# Side-chain swaps in a nanobody against a BrnT toxin

The target is a bacterial BrnT family toxin.

Target sequence: MSELRFEWDPHKAALNKRKHGVTFEDAQSVFSDERAKLIDDPDHSHDEERFILLGLSSSLRLLVVAHCYRAEGNVIRIISARKATREEQADYP

Starting nanobody, numbered sequentially along the chain: QVQLVESGGGLVQAGGSLRLSCAASGFTLVILFTAWYRQAPGKEREWVAAIYSAGGYTKYADSVKGRFTISRDNAKNTVYLQMNSLKPEDTAVYYCYVATSRYYWGQGTQVTVSA

Here is the predicted structure of the unmutated complex.
């Protein structure tokens, strides 16, 4: 099995759980959702090449997962995750 | 069944051009990005270029910037590498690489650039 490696800042993971009630472990599971889709990131902060995945987690929550790629290293870095808004849910097929 | 099929390799004189194709099929997960790697005889495999599915952003190794262009045709689920101003140093087997939550390698296509 050839899995990409996931990583994140533990401090940001703890803050994200406190702020949004979403663990990064649950967010990671969204990458296995066959119906997940990439959507535009309107808040393109200081980090270049940040991407948003909309999809269903293994705990059956529809999440928006901000992430980037560590190029060449086969690594997905999770930056933040939250529940999708009602408008965003309409984008999920 | 996931398949990656590279094509477009061959023999070309220095200064020439080639266009590689990587046709993807059988994927059930979203493709996050596609990349090209190359491996010359006796050397380690090295990254060449990548195209990210969201936003269409591209990235290149310094050794190919300005000479190579990566692009994607979403309707054909195919990624291309246009290689211009080829040098003998570009001689290698070129591999397509696709990332989802998993990663996939093509079988490679030989590019040979003669002086």
């Amino acid at each position: 099995m050839s899995e990409l490696r996931f990583e994140w800042d533990p401090h940001k993971a703890a803050l994200n759980k406190r702020k949004h009630g979403v663990t990064f472990e649950d967010a990671q599971s969204v990458f296995s959702d066959e119906r997940a889709k990439l959507i535009d990131d309107p808040d393109h902060s200081h980090d270049e090449e940040r991407f948003i995945l909309l999809g269903l987690s293994s705990s059956l929550r529809l999440l928006v997962v901000a992430h980037c790629y560590r190029a060449e290293g086969n690594v997905i870095r999770i930056i933040s995750a939250r529940k999708a808004t009602r408008e965003e849910q309409a984008d999920y097929p | 069944q996931v398949q990656l099929v590279e094509s477009g390799g061959g023999l070309v004189q220095a200064g020439g051009s080639l266009r590689l194709s990587c046709a993807a099929s059988g994927f059930t997960l979203v493709i996050l990005f596609t990349a090209w790697y190359r491996q010359a005889p006796g050397k380690e495999r090295e990254w060449v270029a990548a195209i990210y599915s969201a936003g269409g952003y591209t990235k290149y190794a310094d050794s190919v910037k300005g000479r190579f262009t990566i692009s994607r045709d979403n309707a054909k689920n195919t990624v291309y590498l246009q290689m211009n101003s080829l040098k003998p140093e570009d001689t290698a087997v070129y591999y397509c690489y696709v990332a989802t939550s998993r990663y996939y390698w093509g079988q490679g296509t030989q590019v040979t650039v003669s002086a």

Every structure and effect on binding here comes from computational prediction, not measurement.

## The target's N-terminus and the Phe51 patch

Q: In CDR3, binder Ser101 touches target Phe31 and Tyr103 lies along target Ser2, Glu3 and Leu4. Their backbones hydrogen-bond to Leu4 and Ser2, respectively. How does swapping Ser101 to Gly and Tyr103 to Phe compare with the parent sequence, here the starting design?

A: It probably underperforms by far, and the model cannot place it reliably. Glycine may loosen the backbone pairing, though either swap could be responsible.

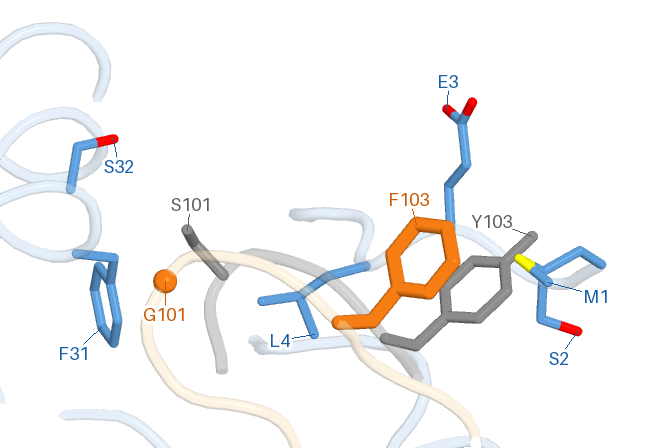
Ser101 to Gly and Tyr103 to Phe near target Ser2, Leu4 and Phe31, with old side chains gray, new ones orange and target residues blue. These views use one predicted model apiece and draw its polar contacts as dashes; the discussion ignores those that don't recur across predictions.

Q: Binder Thr28 (CDR1) rests on target Glu34, and Tyr57 (CDR2) on target Phe51. Would you expect Thr28 to His with Tyr57 to Met to destabilise the complex?

A: Yes, it is likely much destabilised. His28 only grazes Glu34, while Met57 leaves Phe51 for target Glu49, plausibly giving up useful aromatic packing.

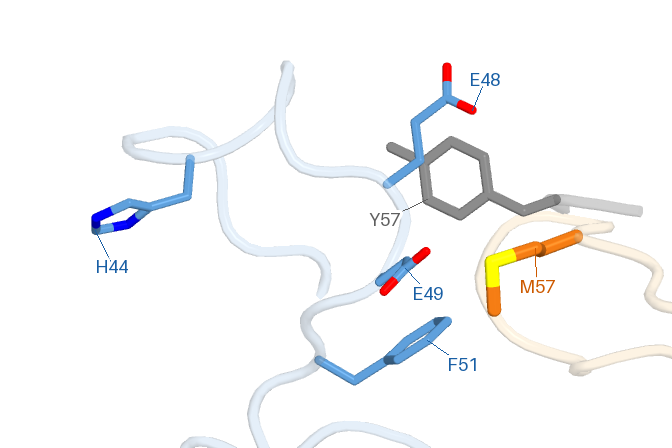
Tyr57 to Met near target Glu49 and Phe51.

Q: In CDR2, binder Tyr52 contacts target Phe51 and Tyr69, and Ala54 contacts target Leu38 and Phe51. Does Tyr52 to Phe with Ala54 to Ser cost any binding?

A: Yes, a large loss is predicted. Phe52 keeps both aromatic partners, but Ser54 has no lasting contact. A polar group may suit this greasy patch poorly, or the missing tyrosine hydroxyl may matter.

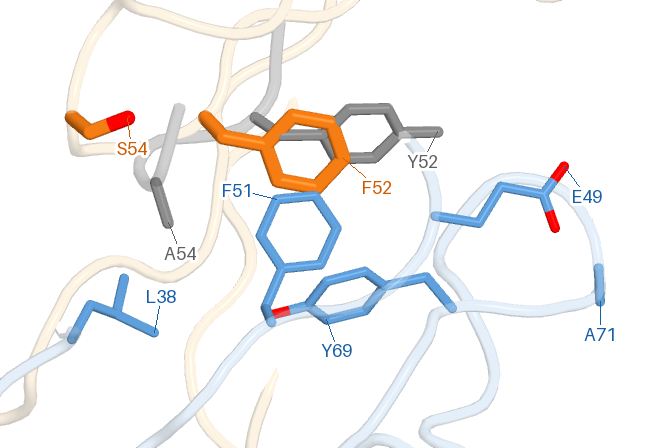
Tyr52 to Phe and Ala54 to Ser near target Leu38, Phe51 and Tyr69.

Q: Binder Ala54 sits against target Leu38 and Phe51, and Arg102 (CDR3) against target Met1 and Ser2. Is binding impaired by Ala54 to His with Arg102 to Ser?

A: Yes, predicted binding is severely impaired, with no dependable docking. Histidine may be too bulky for alanine's spot, although arginine is lost too.

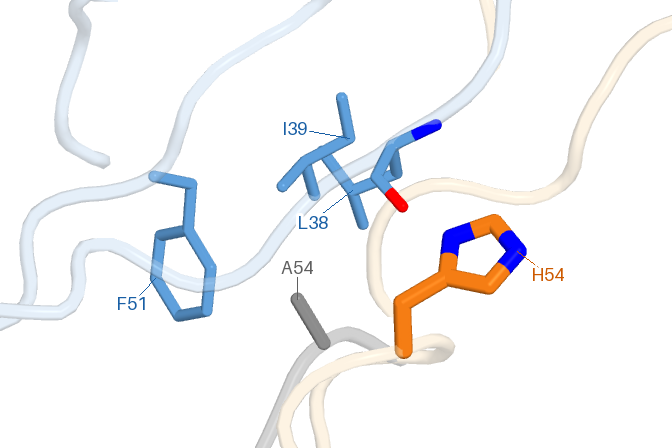
Ala54 to His near target Leu38, Ile39 and Phe51.

Q: Binder Tyr52 meets target Phe51 and Tyr69, while Tyr103 follows target Ser2 to Leu4. In what direction, if any, would Tyr52 to Ser with Tyr103 to Phe move binding?

A: Sharply downward, by prediction, and the arrangement becomes uncertain. Serine probably cannot cover the surface a ring did, but the effect of Phe103 is not separable.

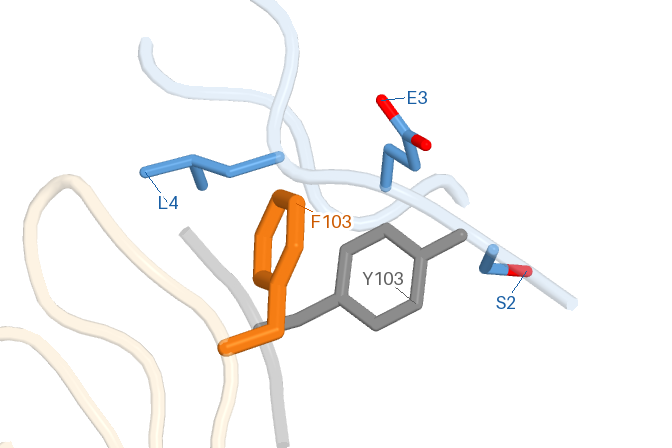
Tyr103 to Phe beside target Ser2, Glu3 and Leu4.

Q: Binder Arg102 and Tyr103 together cover target Met1 through Leu4. How does Arg102 to Ser with Tyr103 to Glu compare with the parent sequence?

A: It probably underperforms. Ser102 merely brushes target Leu4. Glu103 touches Leu4 and hydrogen-bonds to target Ser2 and Asn74, but the backbone pairing with Ser2 goes, as does binder Tyr97's bond to Asn74. The new bonds apparently do not repay the losses.

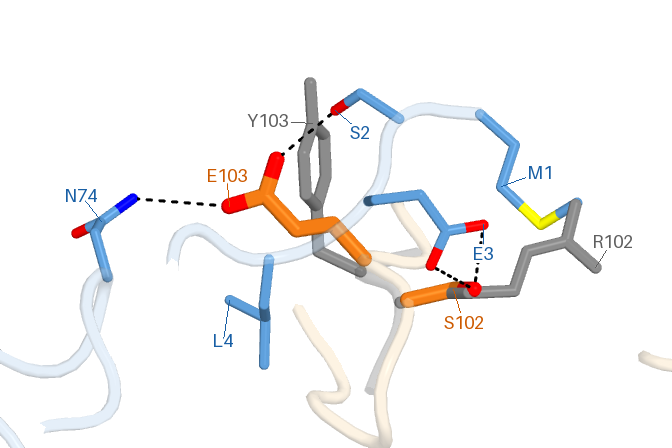
Arg102 to Ser and Tyr103 to Glu near target Met1 through Leu4 and Asn74.

## The hydrophobic centre and its borders

Q: In CDR1, binder Leu32 nestles among target Phe31, Leu38, Tyr69 and Ile76, and Phe33 touches Tyr69. Would you expect Leu32 to Asp with Phe33 to Met to destabilise the complex?

A: Yes, likely by a lot, and no trustworthy structure emerges. Burying a carboxylate among nonpolar side chains is costly, making Asp32 the natural suspect.

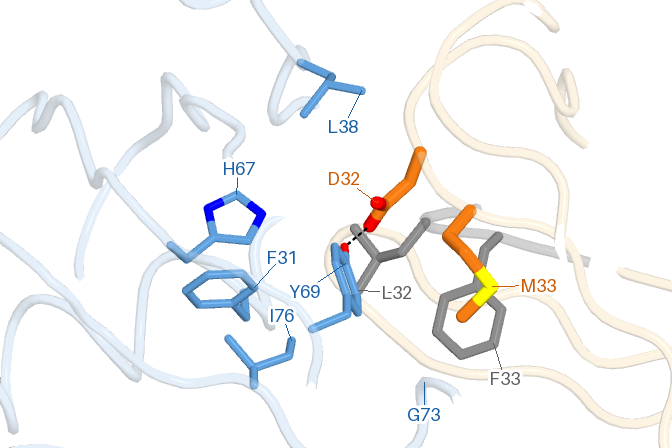
Leu32 to Asp and Phe33 to Met near target Phe31, Leu38, Tyr69 and Ile76.

Q: In CDR3, binder Ala99 contacts target Leu4, and Thr100 skims target Leu4 and Ile76. Does Ala99 to Leu with Thr100 to Tyr cost any binding?

A: Yes, the predicted cost is heavy, and the binder finds no settled position. Two larger side chains may crowd the interface or reshape the loop.

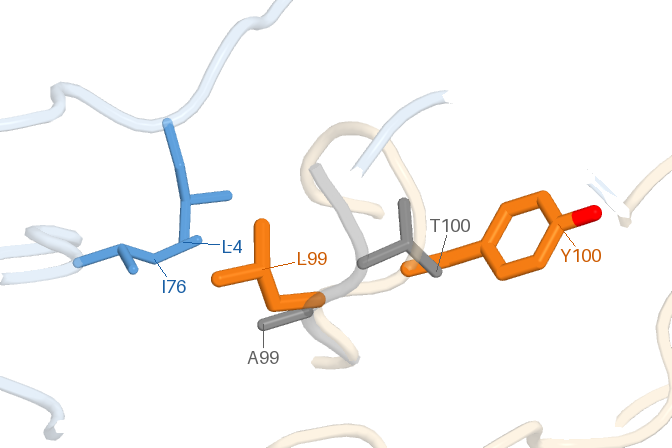
Ala99 to Leu and Thr100 to Tyr, laid onto the parent's pose, near target Leu4 and Ile76.

Q: In CDR3, binder Tyr97 hydrogen-bonds to target Asn74, and Tyr103 runs along target Ser2 to Leu4. Is binding impaired by Tyr97 to Leu with Tyr103 to Ile?

A: Not at all; predicted binding is enhanced, and this candidate becomes the parent sequence. Leu97 hardly reaches Asn74, while Ile103 keeps the backbone bond to Ser2 and contact with Leu4. Binder Phe33 gains Leu4 and Asn74, and framework Tyr37 hydrogen-bonds to Asn74. Meanwhile, binder Val30 and Leu32 lose target Leu38, and Leu32 loses target Tyr69. Removing two large rings may let the binder settle differently, but neither swap can be credited alone.

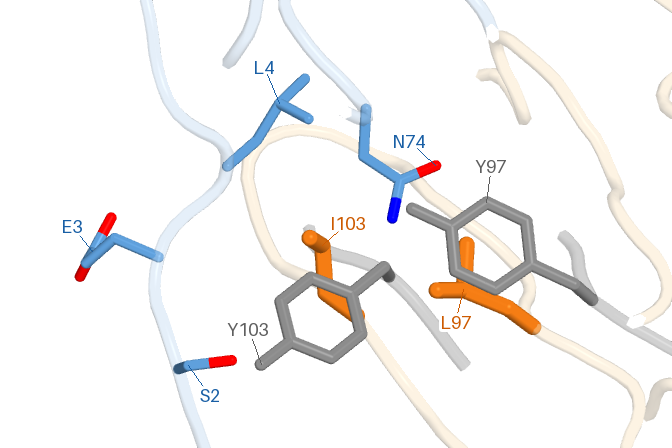
Tyr97 to Leu and Tyr103 to Ile near target Ser2, Leu4 and Asn74.

Q: Binder Leu29 (CDR1) leans on target Ser32 and Glu34, and Tyr104 (CDR3) on target Met1. In what direction, if any, would Leu29 to Asp with Tyr104 to Leu move binding?

A: Far downward in the model, which yields no reliable complex. Asp29 could be repelled by the target's Asp33 and Glu34, and losing the ring at 104 may contribute.

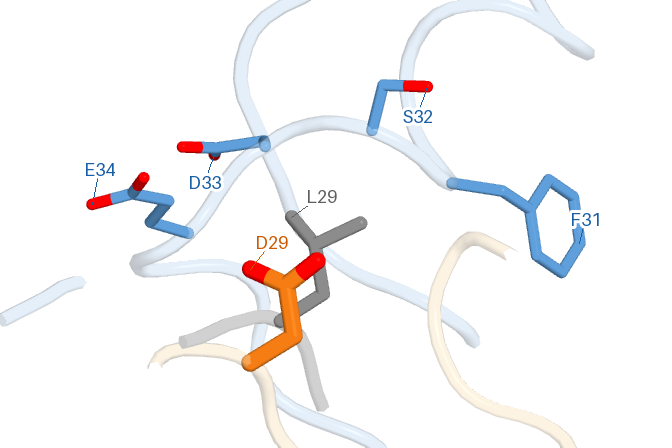
Leu29 to Asp, laid onto the parent's pose, near target Ser32, Asp33 and Glu34.

Q: Binder Phe33 now touches target Leu4, Tyr69, Asn74 and Ile76. Ile103 pairs with target Ser2 and touches Leu4. How does Phe33 to Ala with Ile103 to Phe compare with the parent sequence?

A: It probably falls far short, and its placement is unresolved. Alanine likely leaves a central cavity, while Phe103 restores bulk beside the target's N-terminus.

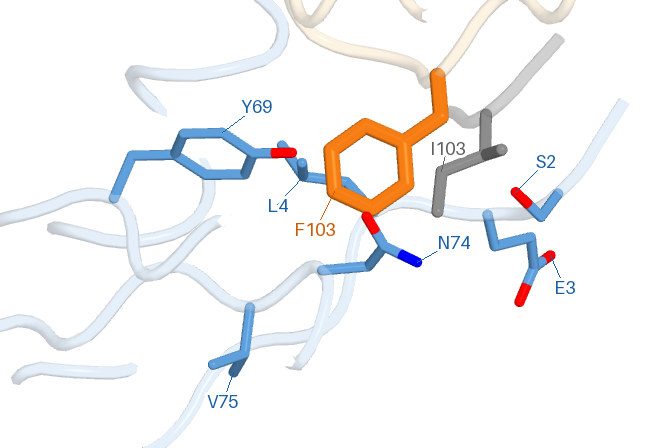
Ile103 to Phe near target Ser2, Leu4 and Asn74.

Q: Binder Leu97 lightly touches target Asn74, and Thr100 lightly touches target Leu4. Would you expect Leu97 to Ser with Thr100 to Leu to destabilise the complex?

A: Yes, it is likely strongly destabilised, with no clear binding mode. Such faint contacts do not explain this; perhaps these residues support CDR3's shape.

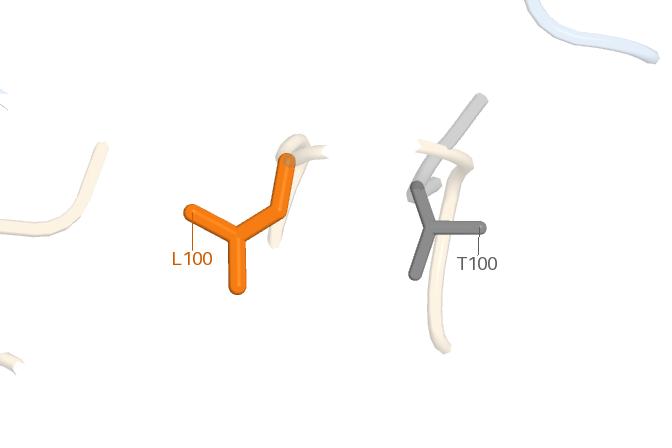
Thr100 to Leu, with no target residue close enough to be drawn.

## The Tyr69 face and the interface rim

Q: Binder Leu29 contacts target Ser32 and Glu34. Tyr52 now contacts target Leu38, Phe51, Tyr69 and Ile76 and hydrogen-bonds to target His67. Does Leu29 to Met with Tyr52 to His cost any binding?

A: Yes, much predicted binding is lost. Met29 retains only Glu34, and His52 only Leu38 and Phe51. Binder Ile103 gains packing on target Ser2 and Asn74, but binder Thr28, Phe33 and Tyr57 shed contacts. The smaller ring probably cannot span tyrosine's site.

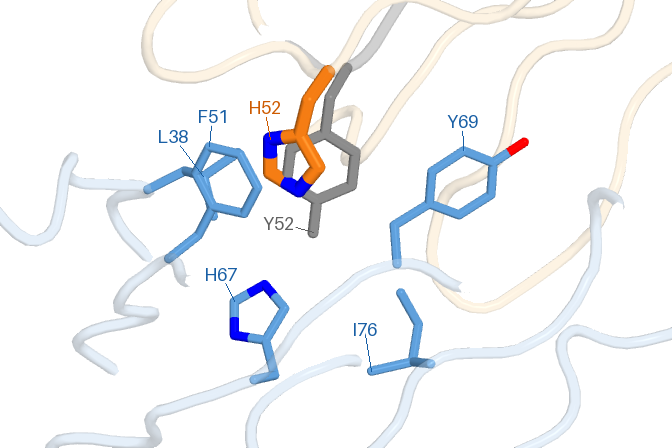
Tyr52 to His near target Leu38, Phe51, His67, Tyr69 and Ile76.

Q: Binder Ala50 (CDR2) sits against target Tyr69, and Thr100 grazes target Leu4. Is binding impaired by Ala50 to Met with Thr100 to Ala?

A: Yes, badly, according to the prediction, which leaves the docking in doubt. Methionine may crowd Tyr69, or the loop may depend on threonine.

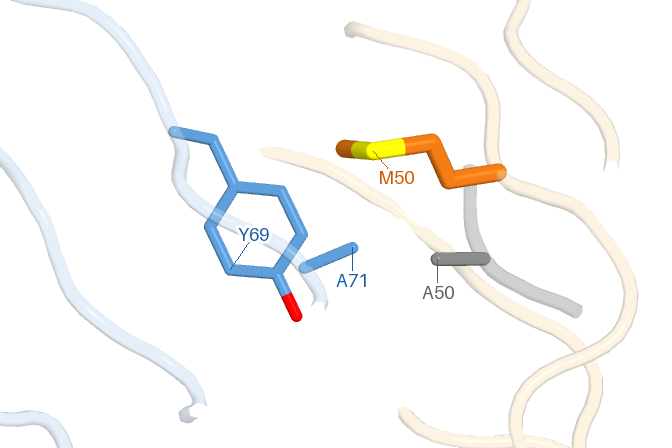
Ala50 to Met near target Tyr69 and Ala71.

Q: Binder Phe33 fits among target Leu4, Tyr69, Asn74 and Ile76, and Leu97 skims Asn74. In what direction, if any, would Phe33 to Glu with Leu97 to Tyr move binding?

A: Steeply downward, as modelled, with no credible fit. Tyr97 was tolerated in the starting design, so suspicion falls mainly on placing a charge in Phe33's largely nonpolar site.

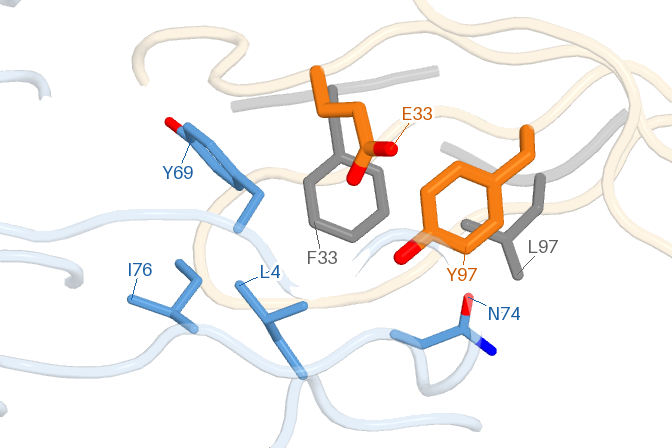
Phe33 to Glu and Leu97 to Tyr near target Leu4, Tyr69, Asn74 and Ile76.

Q: Binder Thr28 now hydrogen-bonds to target Glu34, while Thr100 just reaches target Leu4. How does Thr28 to Val with Thr100 to Ile compare with the parent sequence?

A: It probably does far worse, and the model cannot position it with confidence. Both swaps keep a branched shape but remove a hydroxyl, which may be needed for Glu34, for the loop, or both.

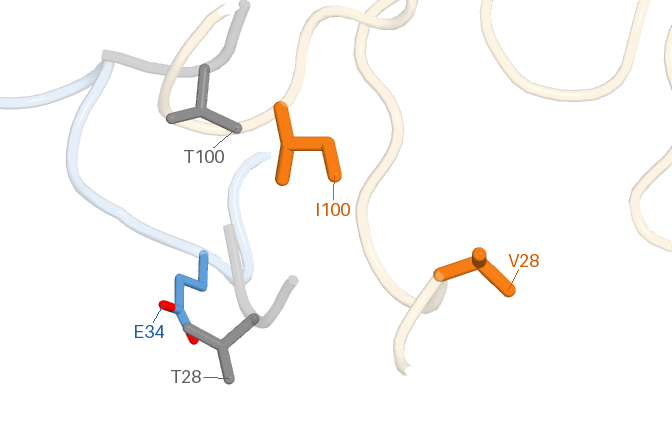
Thr28 to Val and Thr100 to Ile, with target Glu34.

Q: Binder Leu29 rests on target Ser32 and Glu34. Ile103 bonds through its backbone to target Ser2 and touches target Leu4. Would you expect Leu29 to Ser with Ile103 to Ser to destabilise the complex?

A: No, the complex is likely stabilised, and this candidate becomes the parent sequence. Ser29 only brushes its partners, and Ser103 trades the Ser2 pairing for a hydrogen bond to Leu4's backbone. Binder Val30 regains target Leu38, and Leu32 regains Leu38 and Tyr69. Binder Ala50 loses Tyr69, and Tyr52 loses Leu38 and its bond to target His67. Small, neutral residues at the rim may let the centre seat better, though their separate effects are unknown.

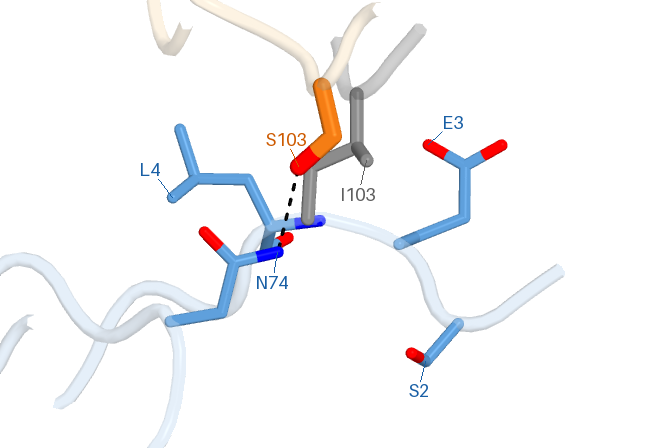
Ile103 to Ser near target Ser2, Glu3, Leu4 and Asn74.

Q: Binder Tyr52 now contacts target Glu49, Phe51 and Tyr69. Tyr57 contacts target Asp40, Glu49 and Phe51 and hydrogen-bonds to Asp40. Does Tyr52 to Pro with Tyr57 to Asn cost any binding?

A: Yes, the expected loss is large. Pro52 still touches Phe51 and Tyr69, but Asn57 keeps only Glu49, adding a backbone hydrogen bond. Binder Lys59 trades its salt bridge with Glu49 for a bond to Tyr69's backbone. Binder Phe33 gains target Ile76, while Leu32 loses Tyr69. Removing both rings probably leaves this face poorly covered.

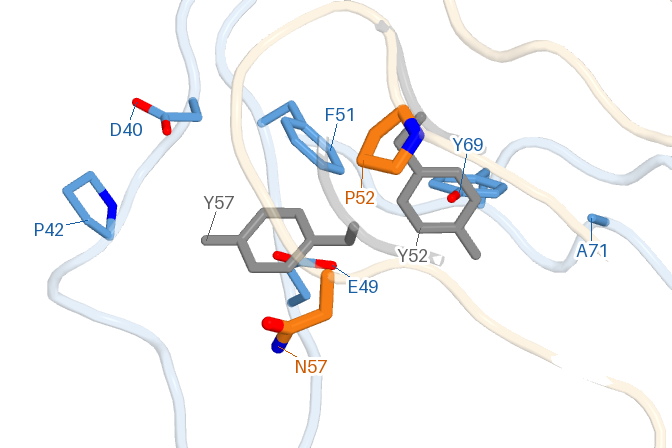
Tyr52 to Pro and Tyr57 to Asn near target Asp40, Glu49, Phe51 and Tyr69.

## What this target wants

The best design carries Leu29 to Ser, Tyr97 to Leu and Tyr103 to Ser. Its modelled interface is confident, and its predicted binding is far better than the starting design's.

Final sequence: QVQLVESGGGLVQAGGSLRLSCAASGFTSVILFTAWYRQAPGKEREWVAAIYSAGGYTKYADSVKGRFTISRDNAKNTVYLQMNSLKPEDTAVYYCLVATSRSYWGQGTQVTVSA

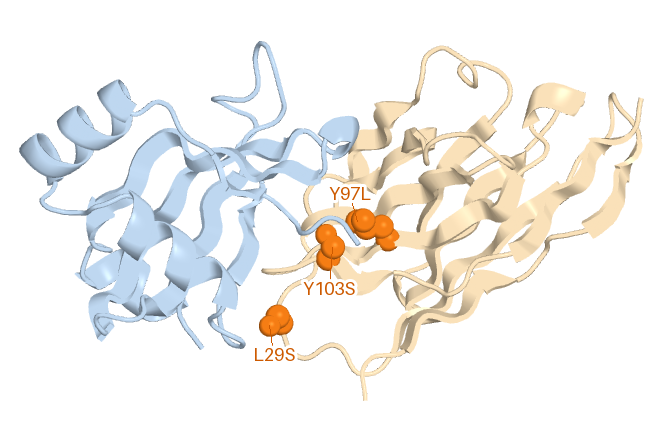
The final complex, with the target pale blue, the binder pale orange and side chains that differ from the start as orange spheres.

Because the swaps come in pairs, preferences at single positions are inferences. The predictions favor a nonpolar centre: binder Leu32 among target Phe31, Leu38, Tyr69 and Ile76, with Val30 on Leu38 and Phe33 on Tyr69. They also favor binder Tyr52 and Tyr57 around target Phe51, with small Ala54 alongside.

Polar anchors surround this centre. Binder Thr28 bonds to target Glu34, Tyr57 to Asp40, and Lys59 to Glu49. Framework Tyr37 bonds to the target backbone at Ala71 and Glu72, and framework Arg45 to target Ser2. The favored binder has serine at 29 and 103, the latter bonding to target Leu4's backbone, and leucine at 97 against target Asn74.

The predictions argue against acidic residues at binder positions 29, 32 and 33, extra bulk at 50, 54 and 99, and phenylalanine at 103. They also discourage replacing Tyr52, Tyr57 or Thr100, even though that threonine scarcely touches the target.